# Shaping a minibinder against a DUF538 protein

We start with a 90-residue helical minibinder lying against the strands and loops of a DUF538 domain-containing protein from flowering plants.

Target: MSIVREEMKGKAEVYHGDELCQEKSKQILKEVGLPNGLLPLKDIEECGILRETGFVWIKQKKSTTHKFEKIGKLVSYANEVTAIVEKNKIKKLTGVKTKELLVWVSLSDIYVDEPPSGKISFQTPTGLFRTFPVSAFQVQDHVKEV

Starting design: EEEEEEEEEEEEDERIIKVLNKMLFIISGILEALINGEDDEMDEFTGKLIAIFRRVKNKEEAIRALIELYLELAEMLMRVERRLERRRQQ

Structure prediction before any mutation:
Amino acid sequence: MSIVREEMKGKAEVYHGDELCQEKSKQILKEVGLPNGLLPLKDIEECGILRETGFVWIKQKKSTTHKFEKIGKLVSYANEVTAIVEKNKIKKLTGVKTKELLVWVSLSDIYVDEPPSGKISFQTPTGLFRTFPVSAFQVQDHVKEV
Amino acid sequence: EEEEEEEEEEEEDERIIKVLNKMLFIISGILEALINGEDDEMDEFTGKLIAIFRRVKNKEEAIRALIELYLELAEMLMRVERRLERRRQQ
Repeated sequence: MSIVREEMKGKAEVYHGDELCQEKSKQILKEVGLPNGLLPLKDIEECGILRETGFVWIKQKKSTTHKFEKIGKLVSYANEVTAIVEKNKIKKLTGVKTKELLVWVSLSDIYVDEPPSGKISFQTPTGLFRTFPVSAFQVQDHVKEV
Repeated sequence: EEEEEEEEEEEEDERIIKVLNKMLFIISGILEALINGEDDEMDEFTGKLIAIFRRVKNKEEAIRALIELYLELAEMLMRVERRLERRRQQ
């Protein structure tokens, strides 16, 4: 596992530090047509993308839980989250779970429709899903630099 | 051979966890729809079940039964998860 990841780092774009990784993760989500607030990780130490395959990873200091207030849902993010990104879709997602009453259920796919419907879906490995407004996952970016 | 048997038992436990998670996800969706009255968009299978349960005469009894089933399945899930964790630590 570690040897394969080190080999991928030689071919991938790799970024370090929270501020840069926050910017890059939001940029990648925008590039593939997904809302920028899907991955609200904190204290990101490292992230990367292998453009040849769409493989991405994000490493935060520790696992976190986030509540998406507009839909009242809790989602947990492991210290390492990996996925394959493609147009309108994240697939083979690892490290992300949603709370369904008392249990945490893994998510494997996140996608929007083509043509756009204003909806985004979160899917489990068994093919079941929940659908929400895309607007619940957008974060306004008002940071103006020099 | 003994290593192969341990791998088969881990794979079976992972399969059981997957099935239990599927059931709990469906029941959680039904309960949310019946208790909160919200029309969240869900997969077509869960949506059809919600429509059926909304037509039952005694919704309170149906909700109670679904909660009881959920709790039984959640307890089974915790037991299997502990068993799997113990196997991986040996």

The binder's first helix sets Phe25 among the target's Glu100, Val105, Thr124 and Leu128 to Arg130. The loop after that helix pairs backbone to backbone with target Phe129 and Thr131, while the third helix brings Tyr70 to the target's Leu101 and Leu102 loop. Every structure and binding effect we discuss comes from computation, not measurement.

## Variant 1

Phe25Thr + Glu41Leu + Met42Ile is predicted to impair binding severely relative to the start, and no reliable pose emerges. Threonine is too small to fill the broad patch that the binder's Phe25 covers. That is a plausible cause, but the two loop changes, beside target Arg130 and Thr131, could contribute.

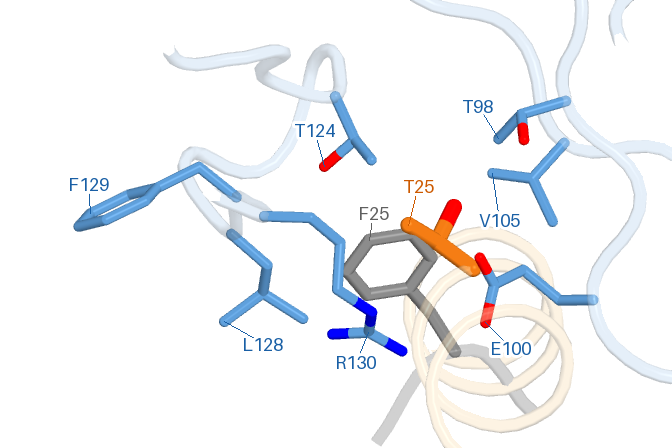
Phe25Thr, laid onto the earlier pose near target Glu100, Val105 and Leu128, with the old side chain gray, the new one orange and target residues blue. Throughout, dashed lines are the polar contacts of just the one model drawn; the text follows the consensus of the predictions, so the two can differ.

## Variant 2

Tyr70Leu is expected to be a weaker binder. Leucine still rests against target Leu101 and Leu102, but it cannot make tyrosine's hydrogen bonds to the backbone of Glu100, Leu102 and Val103. Binder Leu31 and Leu71 pick up nonpolar contacts, apparently too little to compensate.

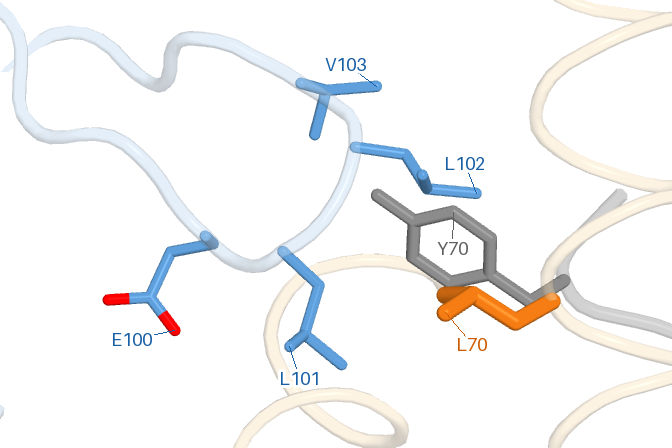
Tyr70Leu beside target Glu100, Leu101, Leu102 and Val103.

## Variant 3

Ser28Lys scores far below the running best and has no dependable pose. This first-helix serine hydrogen-bonds to target Glu100 and nestles against Leu101. A lysine beside a glutamate sounds attractive, but there is probably no room for so long a side chain.

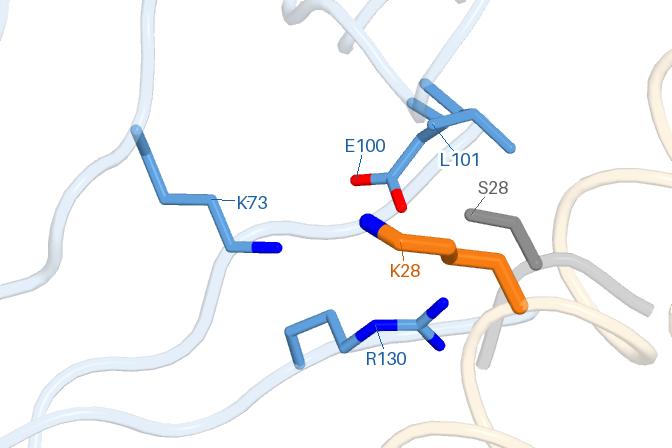
Ser28Lys with target Lys73, Glu100, Leu101 and Arg130.

## Variant 4

Glu41Gly is predicted to improve binding, and it becomes the running best. This loop position gives up its packing against target Thr131 but keeps the backbone hydrogen bond. The contacts alone don't explain the gain; perhaps glycine's flexibility lets the loop settle more comfortably along the strand.

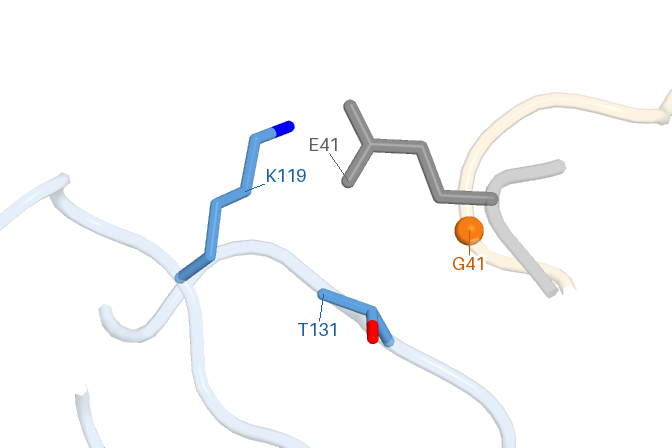
Glu41Gly near target Lys119 and Thr131.

## Variant 5

With Lys18Leu + Ser28Ala + Tyr70Leu, we expect a much weaker binder, and its placement is uncertain. Alanine lacks the hydroxyl that binder Ser28 offers target Glu100, and Tyr70Leu has already proved costly alone. Replacing Lys18, which lies against target Pro125 and Thr126, may add to the loss.

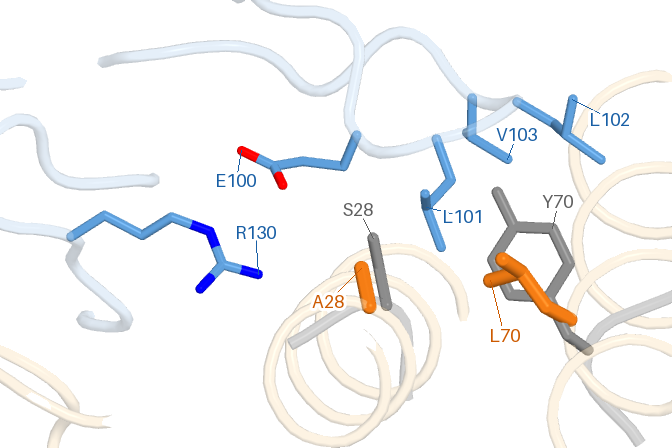
Tyr70Leu and Ser28Ala around target Glu100 to Val103 and Arg130.

## Variant 6

Leu24Met + Phe25Glu + Gly29Pro scores far below the running best, without a trustworthy pose. Binder Leu24 normally meets target Val103, and Gly29 grazes Arg130. We have two strong suspects: glutamate puts a charge where the Phe25 ring covers target Val105 and Leu128, and proline tends to break helices.

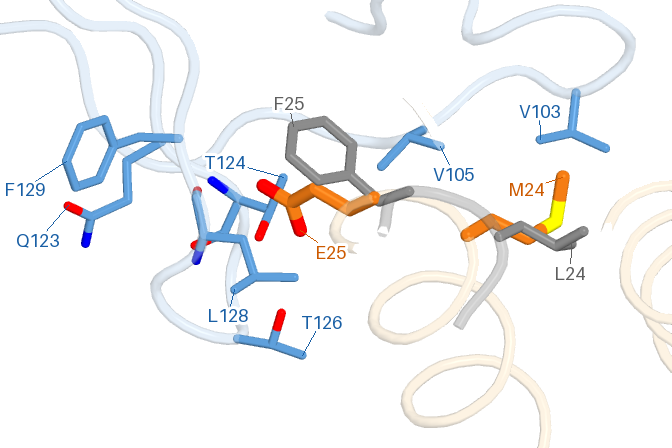
Phe25Glu and Leu24Met, laid onto the earlier pose near target Val103, Val105 and Leu128.

## Variant 7

Leu31Ala is predicted to impair binding. This first-helix leucine only brushes target Leu101, and alanine makes no lasting contact, although binder Glu32 gains a salt bridge to target Lys73. Such a light contact hardly explains the loss, so the leucine may also support the binder's own fold.

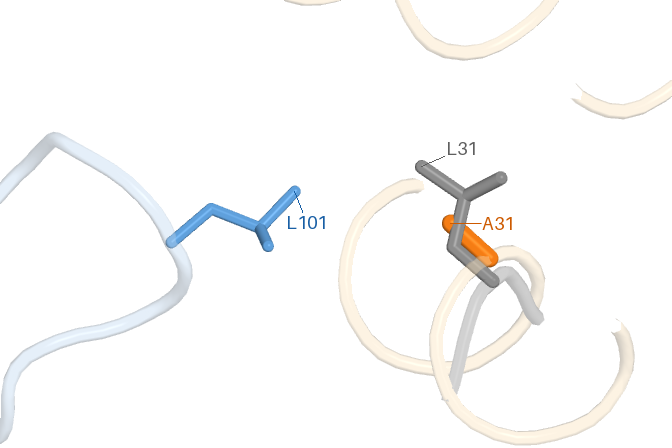
Leu31Ala next to target Leu101.

## Variant 8

Asn21Glu + Met42Tyr + Leu71Glu is expected to be a stronger binder, and all three changes join Gly41 in the running best. Where the first helix's Asn21 skimmed target Trp104 and Val105, glutamate lies against Val105 and hydrogen-bonds to both the side chain and backbone of Ser106.

Binder Tyr42 keeps methionine's contact with target Arg130, Glu71 gives up a faint touch on Leu102, and Glu32 bridges to target Lys73. The new hydrogen bonds are an appealing explanation, but no variant separates the three changes.

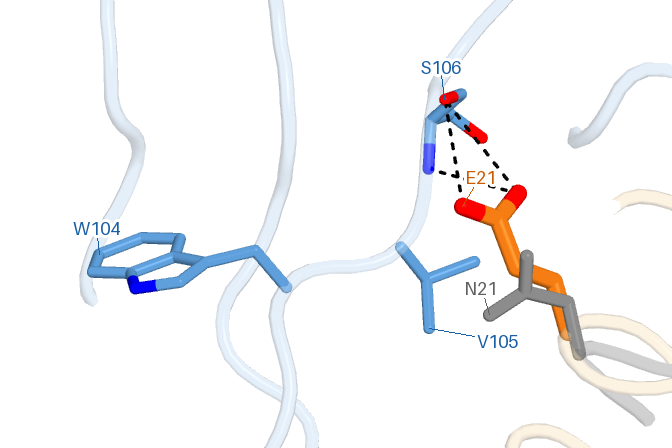
Asn21Glu beside target Trp104, Val105 and Ser106.

## Variant 9

Tyr70Leu, now on the new running best, again scores below its parent. Leucine keeps the contacts with target Leu101 and Leu102 and loses the backbone hydrogen bonds. This time binder Glu21 also lets go of target Ser106, suggesting that the tyrosine helps position the wider interface.

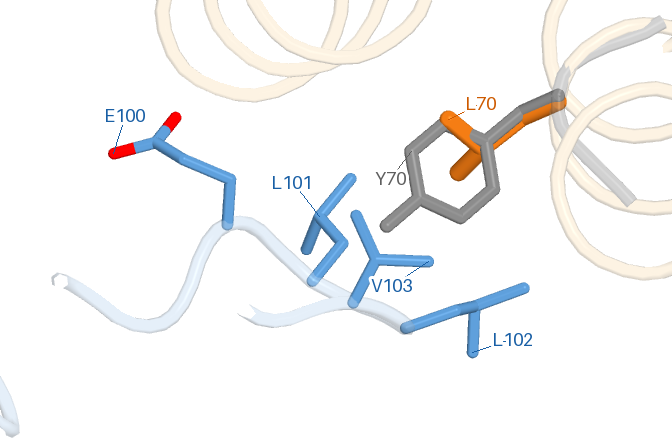
Tyr70Leu against target Glu100 to Val103.

## Variant 10

Glu1Ser + Leu24Ala + Asp40Glu leaves predicted binding about the same, so the running best stands. Binder position 1 stays clear of the target, and Glu40 only grazes target Lys119. Alanine at 24 loosens the contact with target Val103, while binder Ala74 gains one with Leu102. A large side chain at 24 seems dispensable here.

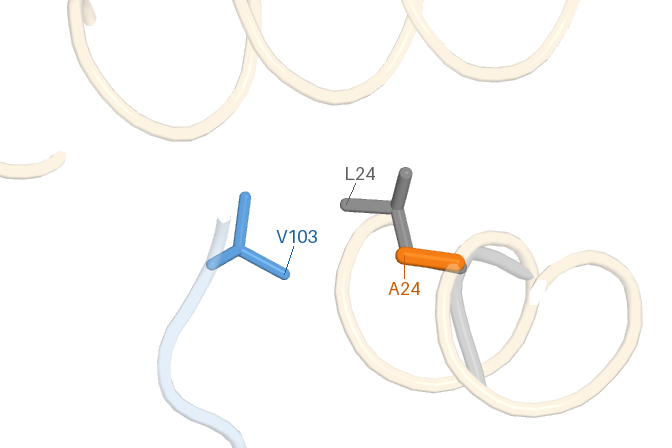
Leu24Ala facing target Val103.

## Variant 11

Gly29Val + Leu31Ile + Ala74Lys is predicted to impair binding sharply. Yet binder Val29 now presses on target Arg130, the third helix's Lys74 reaches Leu102 and Val103, and Ile31 still brushes Leu101. Meanwhile binder Lys18 leaves target Pro125 and Thr126, and Glu21 loses its bond to the Ser106 backbone. The added bulk may be levering the first helix out of place.

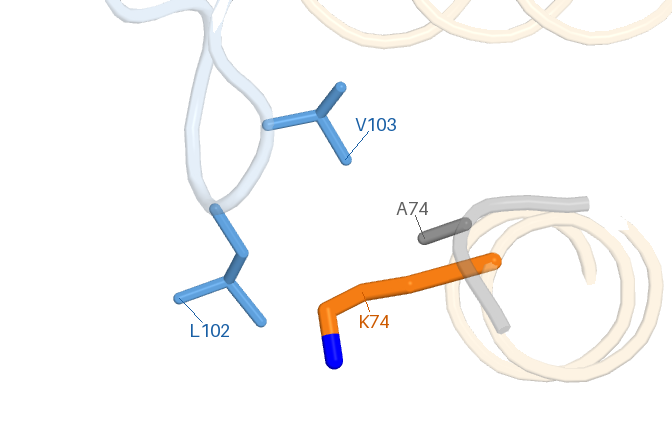
Ala74Lys beside target Leu102 and Val103.

## Variant 12

Phe53Tyr + Tyr70His + Met78Glu scores about level with the running best and is not kept. Binder position 53 has no steady target contact, and 78 loses only a marginal one. Histidine at 70 still meets target Leu101 and Leu102 and retains the hydrogen bond to the Glu100 backbone. A polar ring may preserve what leucine cannot.

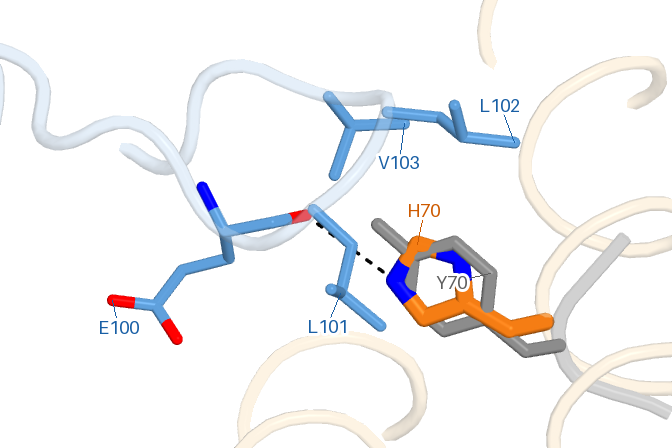
Tyr70His with target Glu100, Leu101, Leu102 and Val103.

## Variant 13

For Tyr42Trp + Asp43Trp + Tyr70Arg, the prediction is a far weaker binder with no convincing pose. Two bulky rings enter the loop that runs along target Leu128 to Arg130, possibly disturbing the backbone pairing of binder position 43 with Phe129. Flexible arginine may also be a poor substitute for the ring at 70.

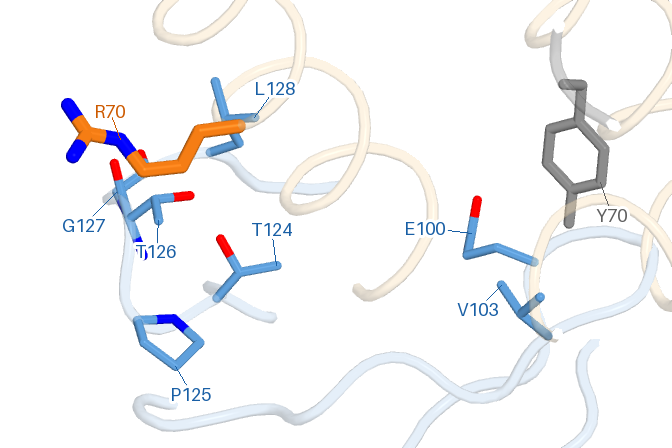
Tyr70Arg, laid onto the earlier pose near target Glu100, Val103 and Thr124 to Leu128.

## Variant 14

Ser28Ile alone is predicted to impair binding greatly. Isoleucine still contacts target Glu100 and Leu101 but loses the hydrogen bond. Binder Phe25 also slips off target Val105, and Lys18 off Pro125. As with lysine, the likely lesson is that this site needs something small that can hydrogen-bond.

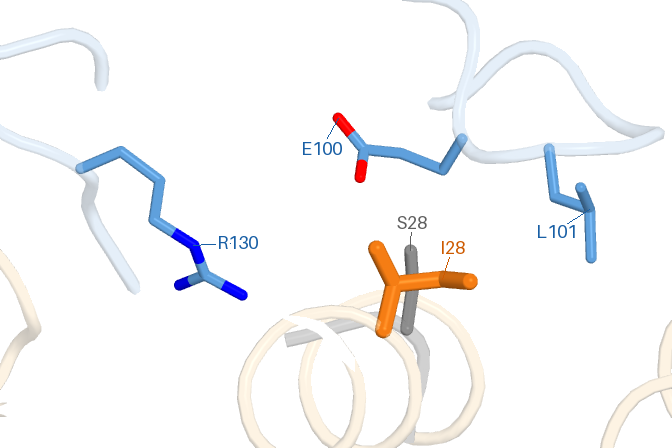
Ser28Ile among target Glu100, Leu101 and Arg130.

## Variant 15

Phe25Leu + Glu32Met + Tyr42Gln scores far below the running best. Binder Leu25 keeps much of the ring's footprint and the backbone hydrogen bond to target Arg130, but no longer packs against Phe129 or Arg130. Met32 trades the salt bridge to target Lys73 for contact with Leu101, and Gln42 also comes away from Arg130. Uncovering that arginine may matter, though we cannot apportion the loss.

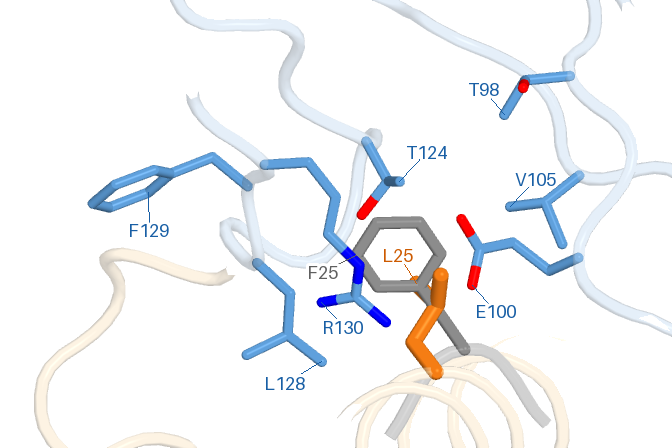
Phe25Leu amid target Glu100, Val105, Thr124 and Leu128 to Arg130.

## Variant 16

Lys18Gln + Tyr42Trp + Asp43Val is expected to be a much weaker binder, and it cannot be placed reliably. Branched valine might distort the binder loop where it pairs with target Phe129. But Tyr42Trp is shared with variant 13, and replacing Lys18 could disturb the contact with target Pro125 and Thr126, so the cause stays open.

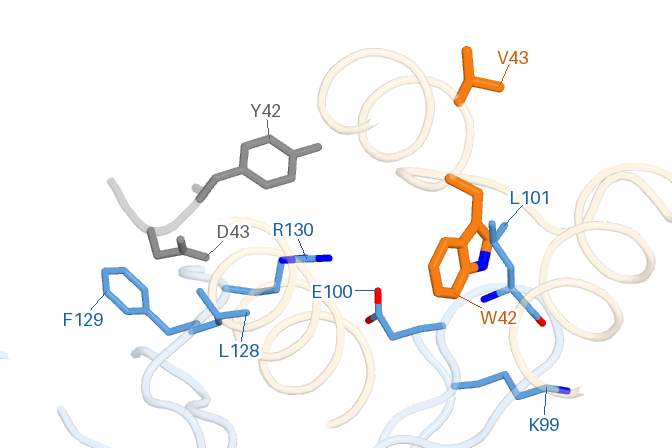
Asp43Val and Tyr42Trp, laid onto the earlier pose near target Glu100, Leu101 and Leu128 to Arg130.

## Variant 17

Ser28Leu + Leu77Glu + Met78Gln brings a large predicted loss of binding and no settled pose. Leucine removes the hydroxyl serving target Glu100, echoing the other changes at binder position 28. On the third helix, Glu77 puts a charge where leucine meets target Val103, and Gln78 replaces a peripheral methionine.

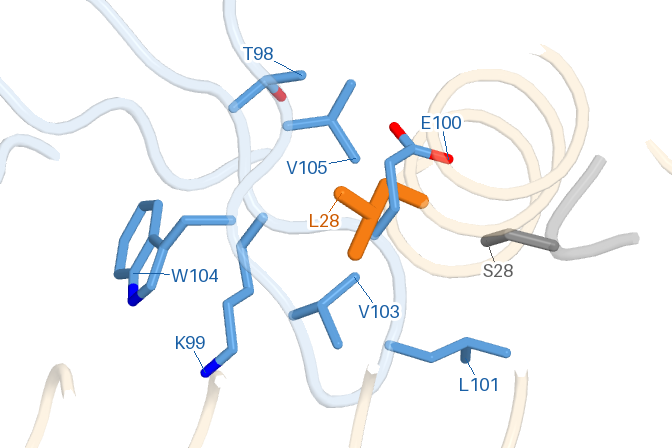
Ser28Leu, laid onto the earlier pose near target Thr98 to Leu101 and Val103 to Val105.

## Variant 18

Arg55Ala has essentially no predicted effect on binding, and the running best stays. Neither side chain at this second-helix position holds a contact with the target, which probably explains the indifference.

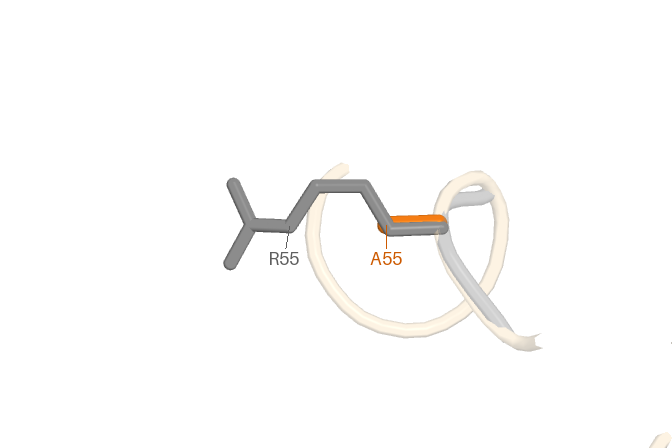
Arg55Ala, with no target residue close enough to draw.

## Variant 19

Glu9Leu scores about the same as the running best and is not carried forward. Early in the first helix, both the charged and the nonpolar side chain stay away from the interface.

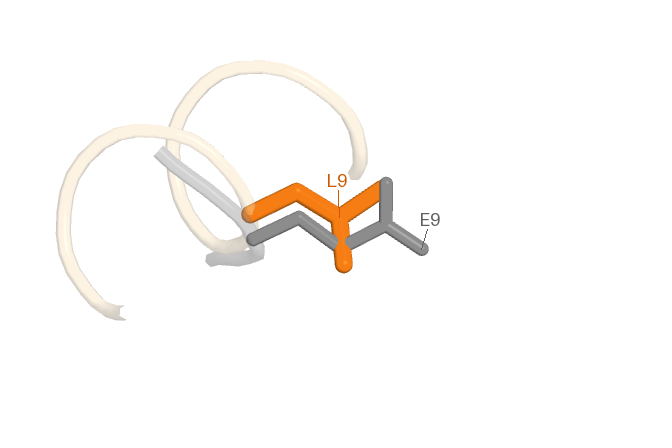
Glu9Leu, with no target residue near enough to show.

## The final design and what the predictions favor

The best design overall is variant 8, which carries Asn21Glu + Glu41Gly + Met42Tyr + Leu71Glu. It is expected to be a far stronger binder than the start, and its interface is modelled with confidence.

Final design: EEEEEEEEEEEEDERIIKVLEKMLFIISGILEALINGEDDGYDEFTGKLIAIFRRVKNKEEAIRALIELYEELAEMLMRVERRLERRRQQ

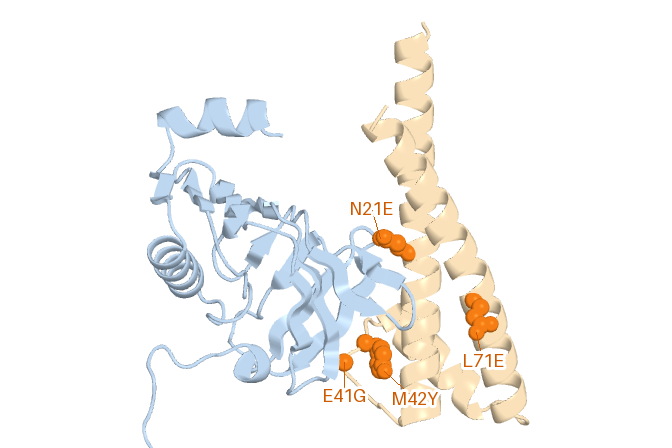
The final complex, with the target pale blue, the binder pale orange and the side chains that differ from the start as orange spheres.

For this target, the predictions favor a large aromatic ring at binder position 25, spanning target Val105, Leu128 and Arg130, although that position was only changed alongside others. Position 28 wants a small hydrogen-bonding side chain, serine, facing target Glu100. Position 70 wants a ring that can hydrogen-bond to the backbone around target Leu101 and Leu102: tyrosine, or possibly histidine.

In the binder's loop, they favor glycine at 41 and keeping Asp43 paired with target Phe129. Glu21, reaching target Ser106, and Tyr42, lying on Arg130, are favored as part of a set with Glu71. Leucine is preferred to alanine at 31.

They argue against bulk at binder position 28 and a purely nonpolar side chain at 70 and, less certainly, against charge at 25 or 77 and crowding at 29, 43 or 74. More contact does not by itself mean better predicted binding, and distant positions such as 9 and 55 appear to matter little.